An arginine stands out from a serine-rich strand of the target, a DUF1433 domain-containing protein from the Bacillus cereus group. The starting nanobody lays its CDR2 along this strand and reaches across the neighbouring sheet with CDR3. Every structure and binding outcome here comes from computation, and none has been measured.

Target sequence: MNNKTNEEKEIVAKAEEVTIKYFKEREELDVVITGHEFSPNDFQTVFIDGHVKGDKSKTFGVGIEYGGGEYNISSRSYSKSLKLKE

Starting nanobody: QVQLQESGGGLVQAGDSLRLSCAASGRTFSINAMGWFRQAPGKEREFVAATSEYINEAASVKGRFTISRNNAKNTVYLQMNSLKPEDTAVYYCVAALGVSRLGLFYPGKYDYWGQGTQVTVSS

Backbone model:
Amino acid sequence: MNNKTNEEKEIVAKAEEVTIKYFKEREELDVVITGHEFSPNDFQTVFIDGHVKGDKSKTFGVGIEYGGGEYNISSRSYSKSLKLKE
Amino acid sequence: QVQLQESGGGLVQAGDSLRLSCAASGRTFSINAMGWFRQAPGKEREFVAATSEYINEAASVKGRFTISRNNAKNTVYLQMNSLKPEDTAVYYCVAALGVSRLGLFYPGKYDYWGQGTQVTVSS
Repeated sequence: MNNKTNEEKEIVAKAEEVTIKYFKEREELDVVITGHEFSPNDFQTVFIDGHVKGDKSKTFGVGIEYGGGEYNISSRSYSKSLKLKE
Repeated sequence: QVQLQESGGGLVQAGDSLRLSCAASGRTFSINAMGWFRQAPGKEREFVAATSEYINEAASVKGRFTISRNNAKNTVYLQMNSLKPEDTAVYYCVAALGVSRLGLFYPGKYDYWGQGTQVTVSS
């Protein structure tokens, strides 16, 4: 088993948890995670993609910066139909 | 060929608001996305916000900055509220010809860059 692949799986799992919690707590939305994408050139960011539960047209991608041992939201990308509180 | 011209920068106090504008001219029908980067003294350029069919935002400006675009005028705006000293930077208008939801977070995606407008926020 590749150590890089195991490390990436752990990063994704944690980033998904942070993303789900962010949407639930800050935006009051239940979401469905649909995928992820690591940033190019080792910017130490993974994008977590998804949509609002029950509405696949309200899509998002949340950038999670994972270097340094903490998982912090660094960016958001979202469809214009998805209205965020903050 | 696209030219970008920023305006609206200045010196303000913490808590103030500013609105930046950037007018695009030339072959503007080819522009897919417009947005803003900023560069503080001694730091790398930092993504701020971009608009296309998506809205892209940096977490550092969440809830405080709003990007909008007037397609008829080929102008993008950055409404900056609740300004903090750490928002002090040169703000660059950017435009990208290609479609790329996540690539828009990175400076290499942008084909055109404005000259920049200084925003200074004093405490």

Residues are numbered sequentially along each chain, without an antibody numbering scheme. All mutations are in the nanobody, and each mutant is built on and compared with the reference, the best design up to that point. Initially, binder I55, E57 and A59 pair their backbones with target Y78, R76 and S74, respectively.

With N56K and R101Y, predicted affinity is far lower. Both original residues, one in CDR2 and one in CDR3, rest against target S77, and N56 also hydrogen-bonds to it. Larger or stiffer side chains may crowd this small serine, but the mutant has no reliable pose in which to check.

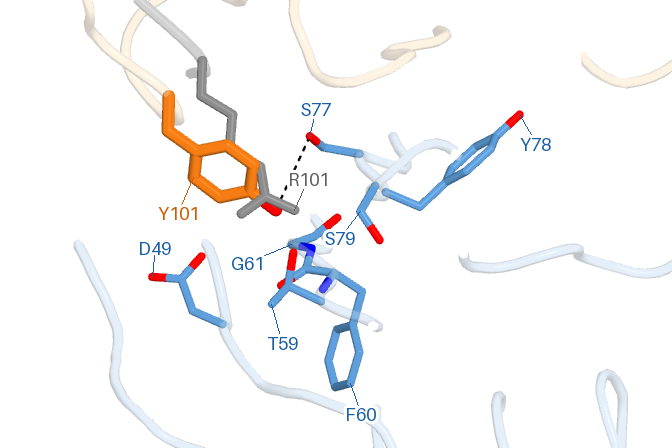
R101Y near target T59, G61 and S77, with the old side chain in gray, the new one in orange and target residues in blue. In every panel, a dashed line is a polar contact in that particular model; only those that persist from model to model count as bonds in the text.

S52Y with Y106E is predicted to weaken binding sharply. Binder S52 makes a backbone hydrogen bond to target K80, while Y106 lies against target P40 and F43. The new placement is uncertain, though a charged glutamate seems an awkward partner for those nonpolar rings.

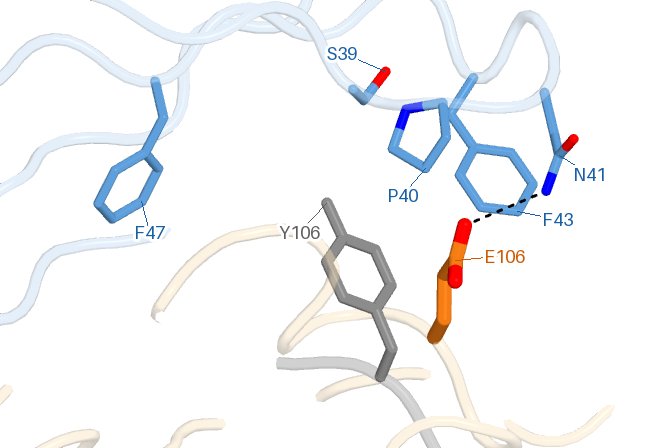
Y106E beside target P40, F43 and F47.

The mutant carrying E53N and I55R is a much poorer predicted binder. E53 only grazes target S79 and K80, whereas I55 sits against target Y78 and K80. Arginine would bring positive charge close to that lysine, a plausible cost that remains conjecture without a dependable pose.

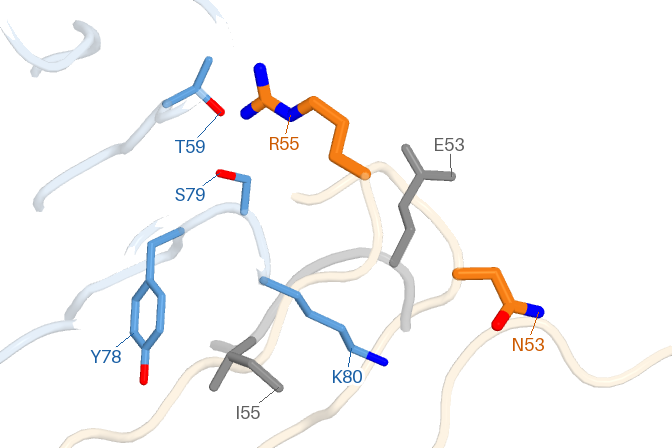
I55R and E53N near target Y78, S79 and K80, with the mutant laid onto the earlier design's pose.

After N56D and Y106W, the modelled interface deteriorates severely. Aspartate could in principle keep the hydrogen bond from N56 to target S77, and tryptophan could cover target P40 and F43 as Y106 does. Yet no convincing complex forms, and the old contacts do not say why.

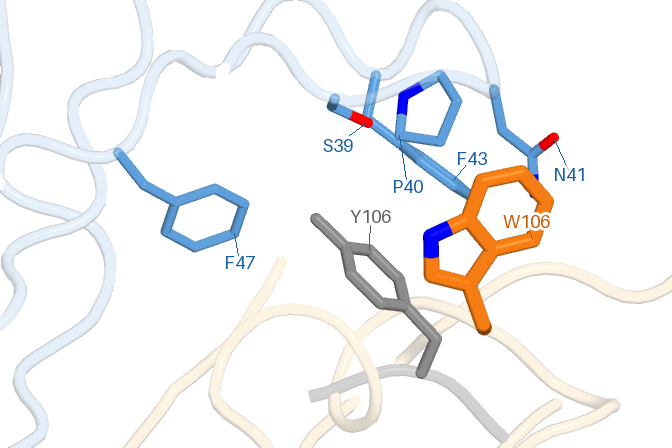
Y106W next to target P40, F43 and F47.

Pairing S52H with I55L gives much lower predicted affinity. Both CDR2 positions meet target K80, and I55 also contacts target Y78. Histidine adds bulk and leucine moves the side-chain branch away from the backbone; either might disturb the fit, which the model leaves unresolved.

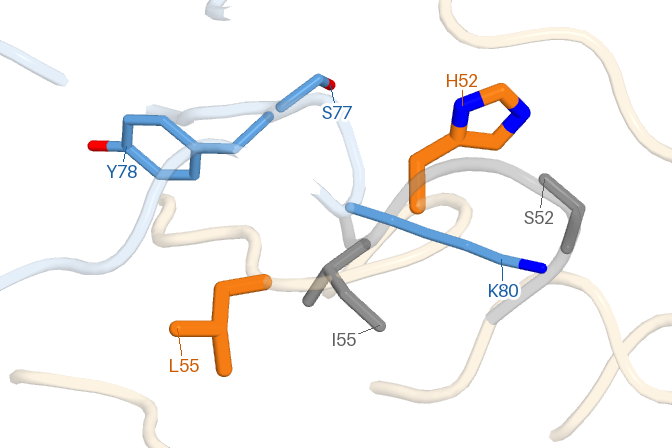
I55L and S52H near target Y78 and K80.

E53I together with A59G makes a poorer predicted binder. Position 53 still only brushes the target. G59 keeps the backbone bond to target S74 but loses alanine's packing there, and binder Y54 slips off target Y78. Although binder R101 gains a hydrogen bond to target T59, the thinner packing may matter more.

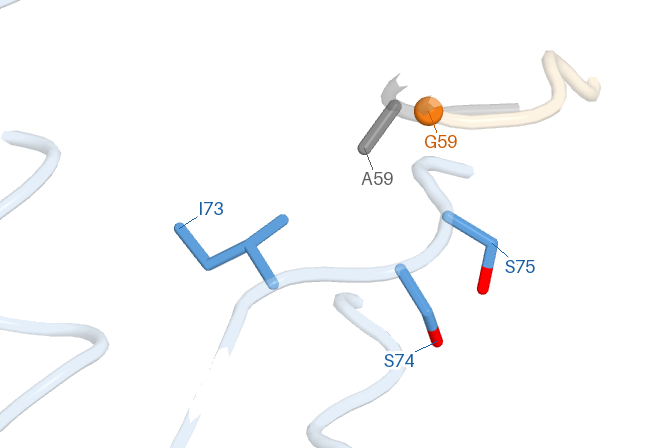
A59G beside target I73, S74 and S75.

Under E53L and E57Y, the modelled interface deteriorates greatly. E53 is peripheral, but E57 forms a salt bridge with target R76 and both hydrogen-bonds to and leans on target Y78. Tyrosine cannot supply the negative charge, a likely contributor, although the mutant cannot be placed with confidence.

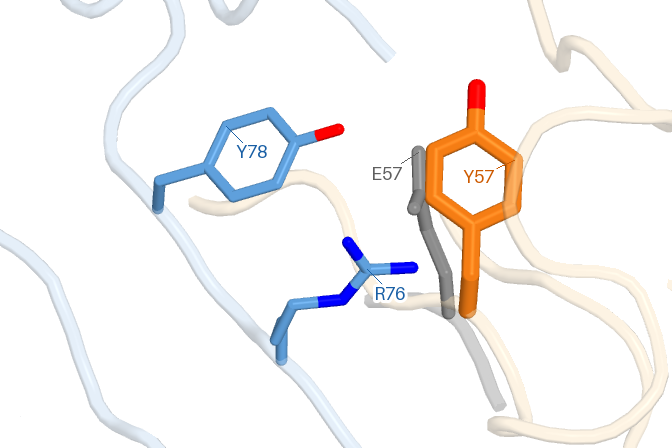
E57Y facing target R76 and Y78.

E53R plus F105L is predicted to weaken binding greatly. The first reverses a charge near target K80. The second removes a CDR3 ring that spans target F47, S75, R76 and S77, a surface leucine probably covers less well. No trustworthy pose emerges to separate the effects.

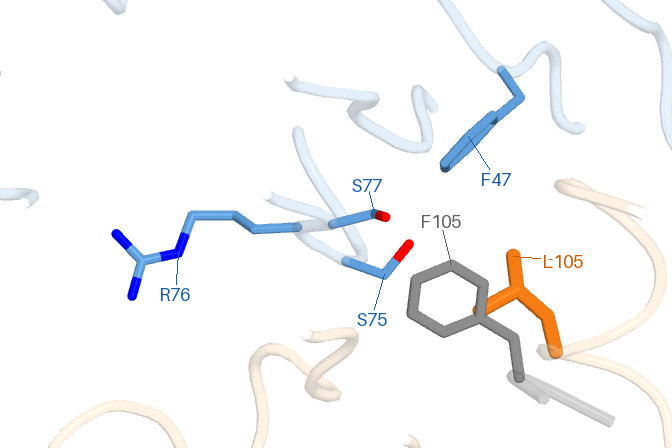
F105L over target F47, S75, R76 and S77.

Predicted affinity is far lower with F105Y and Y106D. These neighbours normally cover target F47 and F43, respectively. Adding a hydroxyl to one and replacing the other with a short acid makes a nonpolar contact more polar, which may be why the complex is poorly defined.

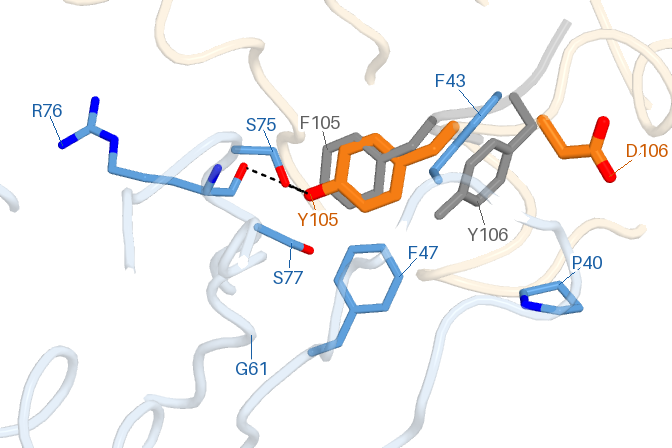
F105Y and Y106D near target P40, F43, F47 and S75.

Combining I55M and Y106K yields a far poorer predicted binder, with no settled pose. Flexible chains replace both the isoleucine against target Y78 and K80 and the ring against target P40 and F43. Shape may matter at either position, and lysine also adds a charge.

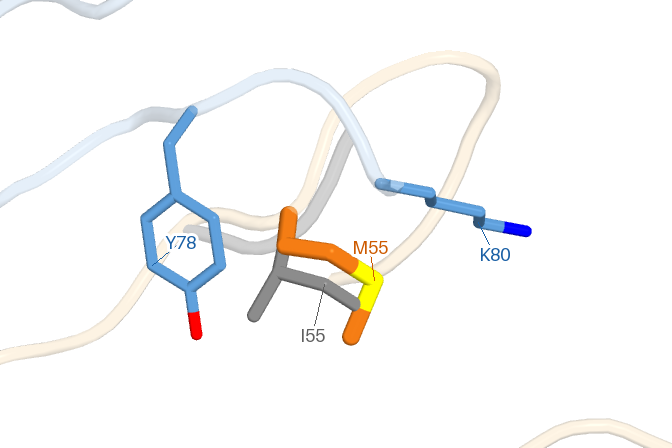
I55M beside target Y78 and K80.

With N56Y and A59D, the modelled interface deteriorates. Y56 still touches target S77 but loses the hydrogen bond. D59 retains backbone pairing and adds contact with target I73 and a salt bridge to target R76, while binder K62 pairs with target E27. However, binder E57 loses its hydrogen bond to target Y78, and binder R101 and F105 leave target S77. The new charge pairs apparently cannot offset this loosening.

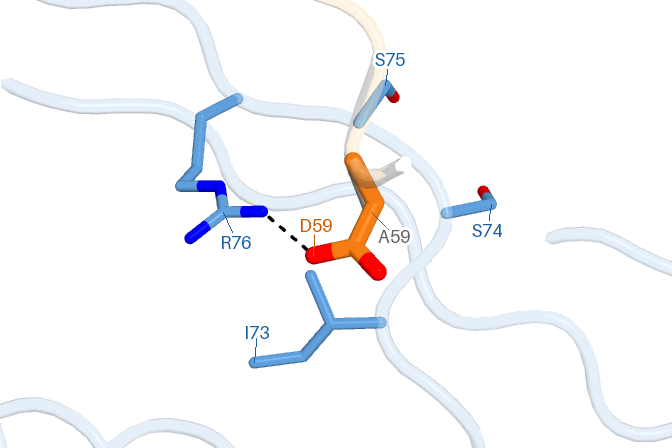
A59D near target I73, S74 and R76.

E57T and R101N together are predicted to weaken binding severely. Threonine cannot reproduce the salt bridge from E57 to target R76, and asparagine lacks the reach of R101, which contacts target S77. Both losses are plausible causes, but the resulting pose is too uncertain to judge.

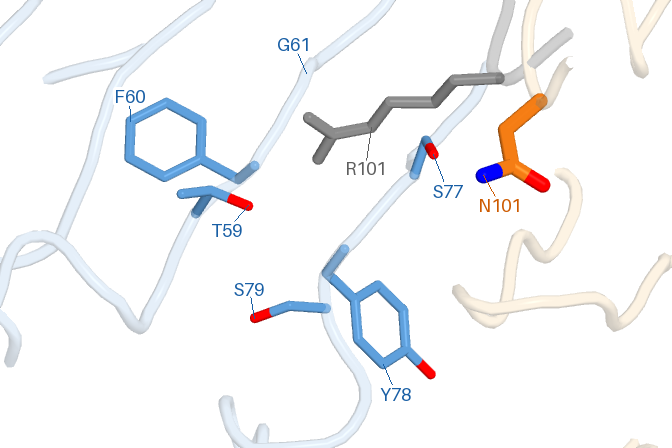
R101N near target T59, G61 and S77, with the mutant superimposed on the earlier design's pose.

For R101K with F105I, predicted affinity is much lower. Lysine preserves the charge near target S77 but lacks arginine's flat guanidinium group, and isoleucine replaces the ring on target F47. With no credible pose, the inference is only that keeping charge and hydrophobicity is insufficient.

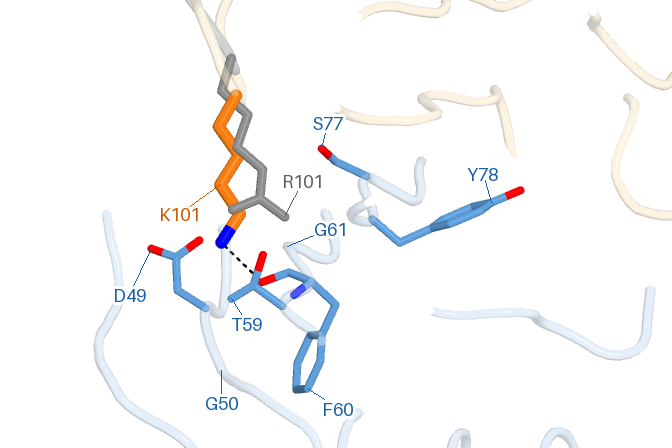
R101K near target D49, T59 and S77.

The N56L and E57D mutant is a better predicted binder and becomes the reference. L56 lies against target S77 without asparagine's hydrogen bond. D57 keeps the backbone pairing and salt bridge with target R76 but gives up the contacts with target Y78, and binder K62 moves off target E86. These losses do not explain the gain; leucine's nonpolar surface or the shorter, less flexible acid might.

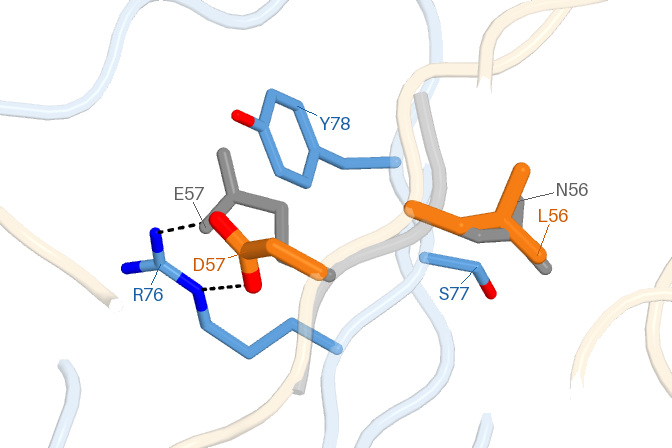
E57D and N56L along target R76, S77 and Y78.

I55S with L102V is predicted to weaken binding markedly. S55 keeps its backbone bond and contact with target Y78 but no longer packs against target K80, while the smaller V102 still meets target E37 and F47. Binder T51 gains a hydrogen bond to target K80, and binder K62 returns to target E86 but approaches the like-charged target R76. Binder A59 also leaves target I73. Shrinking both hydrophobic side chains probably loosens the fit.

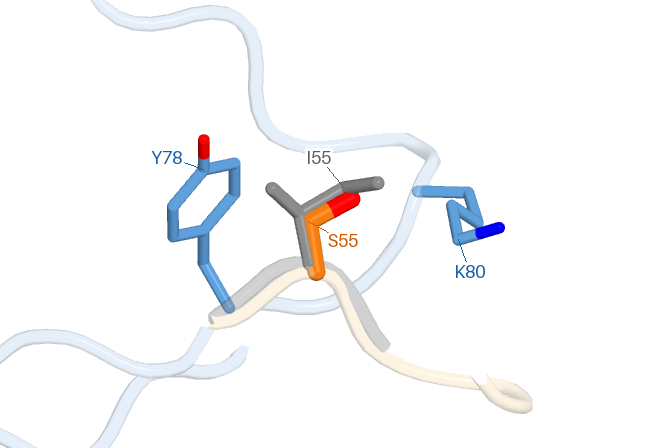
I55S beside target Y78 and K80.

Following L56V and F105Y, the modelled interface deteriorates sharply. V56 remains on target S77, but Y105 keeps only target S75, losing phenylalanine's hold on target F47 and R76. Binder A59 loses target I73 as well. The contacts suggest the hydroxyl is hard to accommodate, although valine may share the blame.

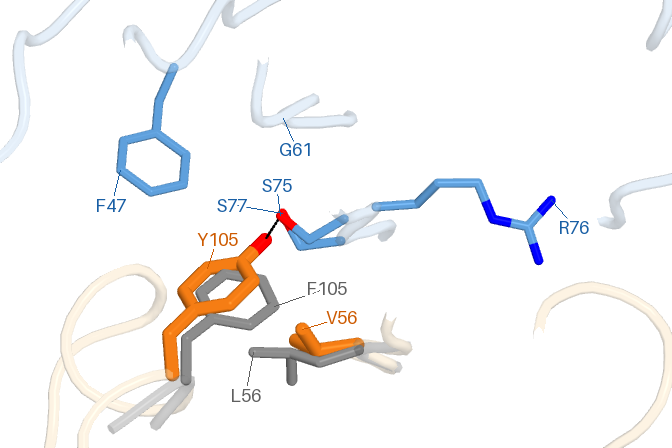
F105Y and L56V near target F47, S75, R76 and S77.

D57E and Y106H produce a much poorer predicted binder that lacks a reliable pose. D57 pairs with target R76, as glutamate does in the starting design. Suspicion therefore falls on the smaller, more polar histidine opposite target F43, though glutamate alongside binder L56 is untested on its own.

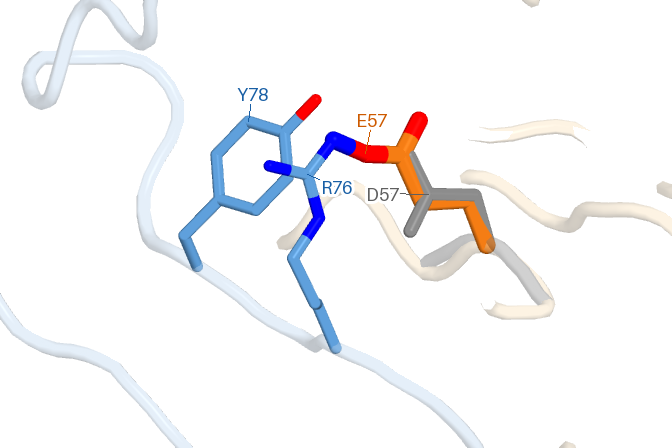
D57E facing target R76 and Y78.

With T51W and L102Y, predicted affinity is far higher, and both mutations pass into the reference. W51 in CDR2 packs against target K80, which threonine hardly reaches. Y102 in CDR3 retains leucine's contacts with target E37 and F47, extends to target D49 and G61, and hydrogen-bonds to D49. Binder E53 gains a backbone hydrogen bond to target K80, binder D57 bonds to target Y78, and binder Y106 reaches target F47. The larger rings appear to fill unused space on both sides of the site, though their shares cannot be separated.

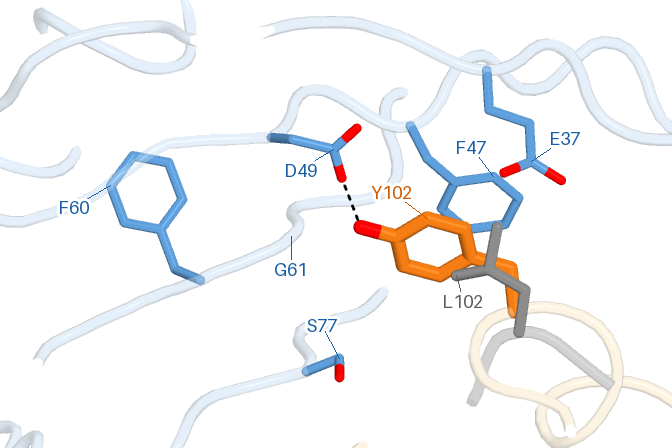
L102Y among target E37, F47, D49 and G61.

Y54R with R101W is predicted to weaken binding. R54 keeps contact with target Y78, reaches target F60 and hydrogen-bonds to target T59 and S77. W101 covers target F47, G61 and S77 but forfeits the hydrogen bonds that R101 now makes to S77, including its backbone. Binder D57 loses its bond to target Y78, and binder A59 and Y102 withdraw from target I73 and G61, respectively. The added contacts seem to come at the expense of better-placed ones.

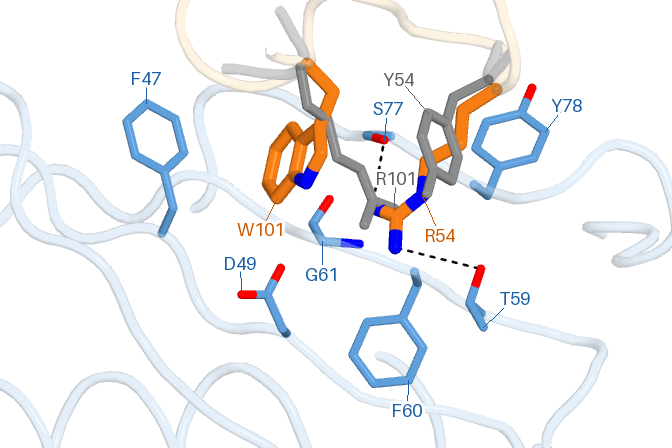
Y54R and R101W near target F47, T59, S77 and Y78.

The best design overall carries T51W, N56L, E57D and L102Y. It is a far better predicted binder than the starting nanobody, and its interface is modelled with confidence.

Final nanobody: QVQLQESGGGLVQAGDSLRLSCAASGRTFSINAMGWFRQAPGKEREFVAAWSEYILDAASVKGRFTISRNNAKNTVYLQMNSLKPEDTAVYYCVAALGVSRYGLFYPGKYDYWGQGTQVTVSS

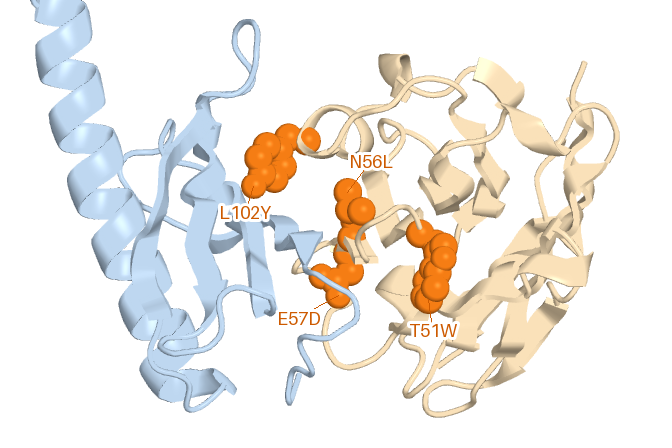
The final complex, with the target in pale blue, the binder in pale orange and side chains that differ from the start as orange spheres.

The predictions favor a binder that pairs its CDR2 backbone, through positions 55, 57 and 59, with target Y78, R76 and S74. Along that strand they favor isoleucine at 55 against target Y78 and K80, leucine at 56 on target S77, an acid at 57 for target R76, and alanine at 59 beside target I73. Target K80 takes a broad ring at binder position 51 and backbone hydrogen bonds from 52 and 53, while binder Y54 rests on target Y78.

In CDR3, the favored arrangement is aromatic cover around target F47: tyrosine at 102 with its hydroxyl available to target D49, phenylalanine at 105, and tyrosine at 106 against target F43. Arginine at 101 supplies hydrogen bonds to target S77.

The predictions argue against shrinking the hydrophobic contacts, removing the acid at 57, or adding contacts that displace existing ones. Every mutant that changes binder I55, R101, F105 or Y106 is a poorer predicted binder, even with a conservative replacement. Because all mutations come in pairs, these preferences rest on combinations rather than on isolated residues.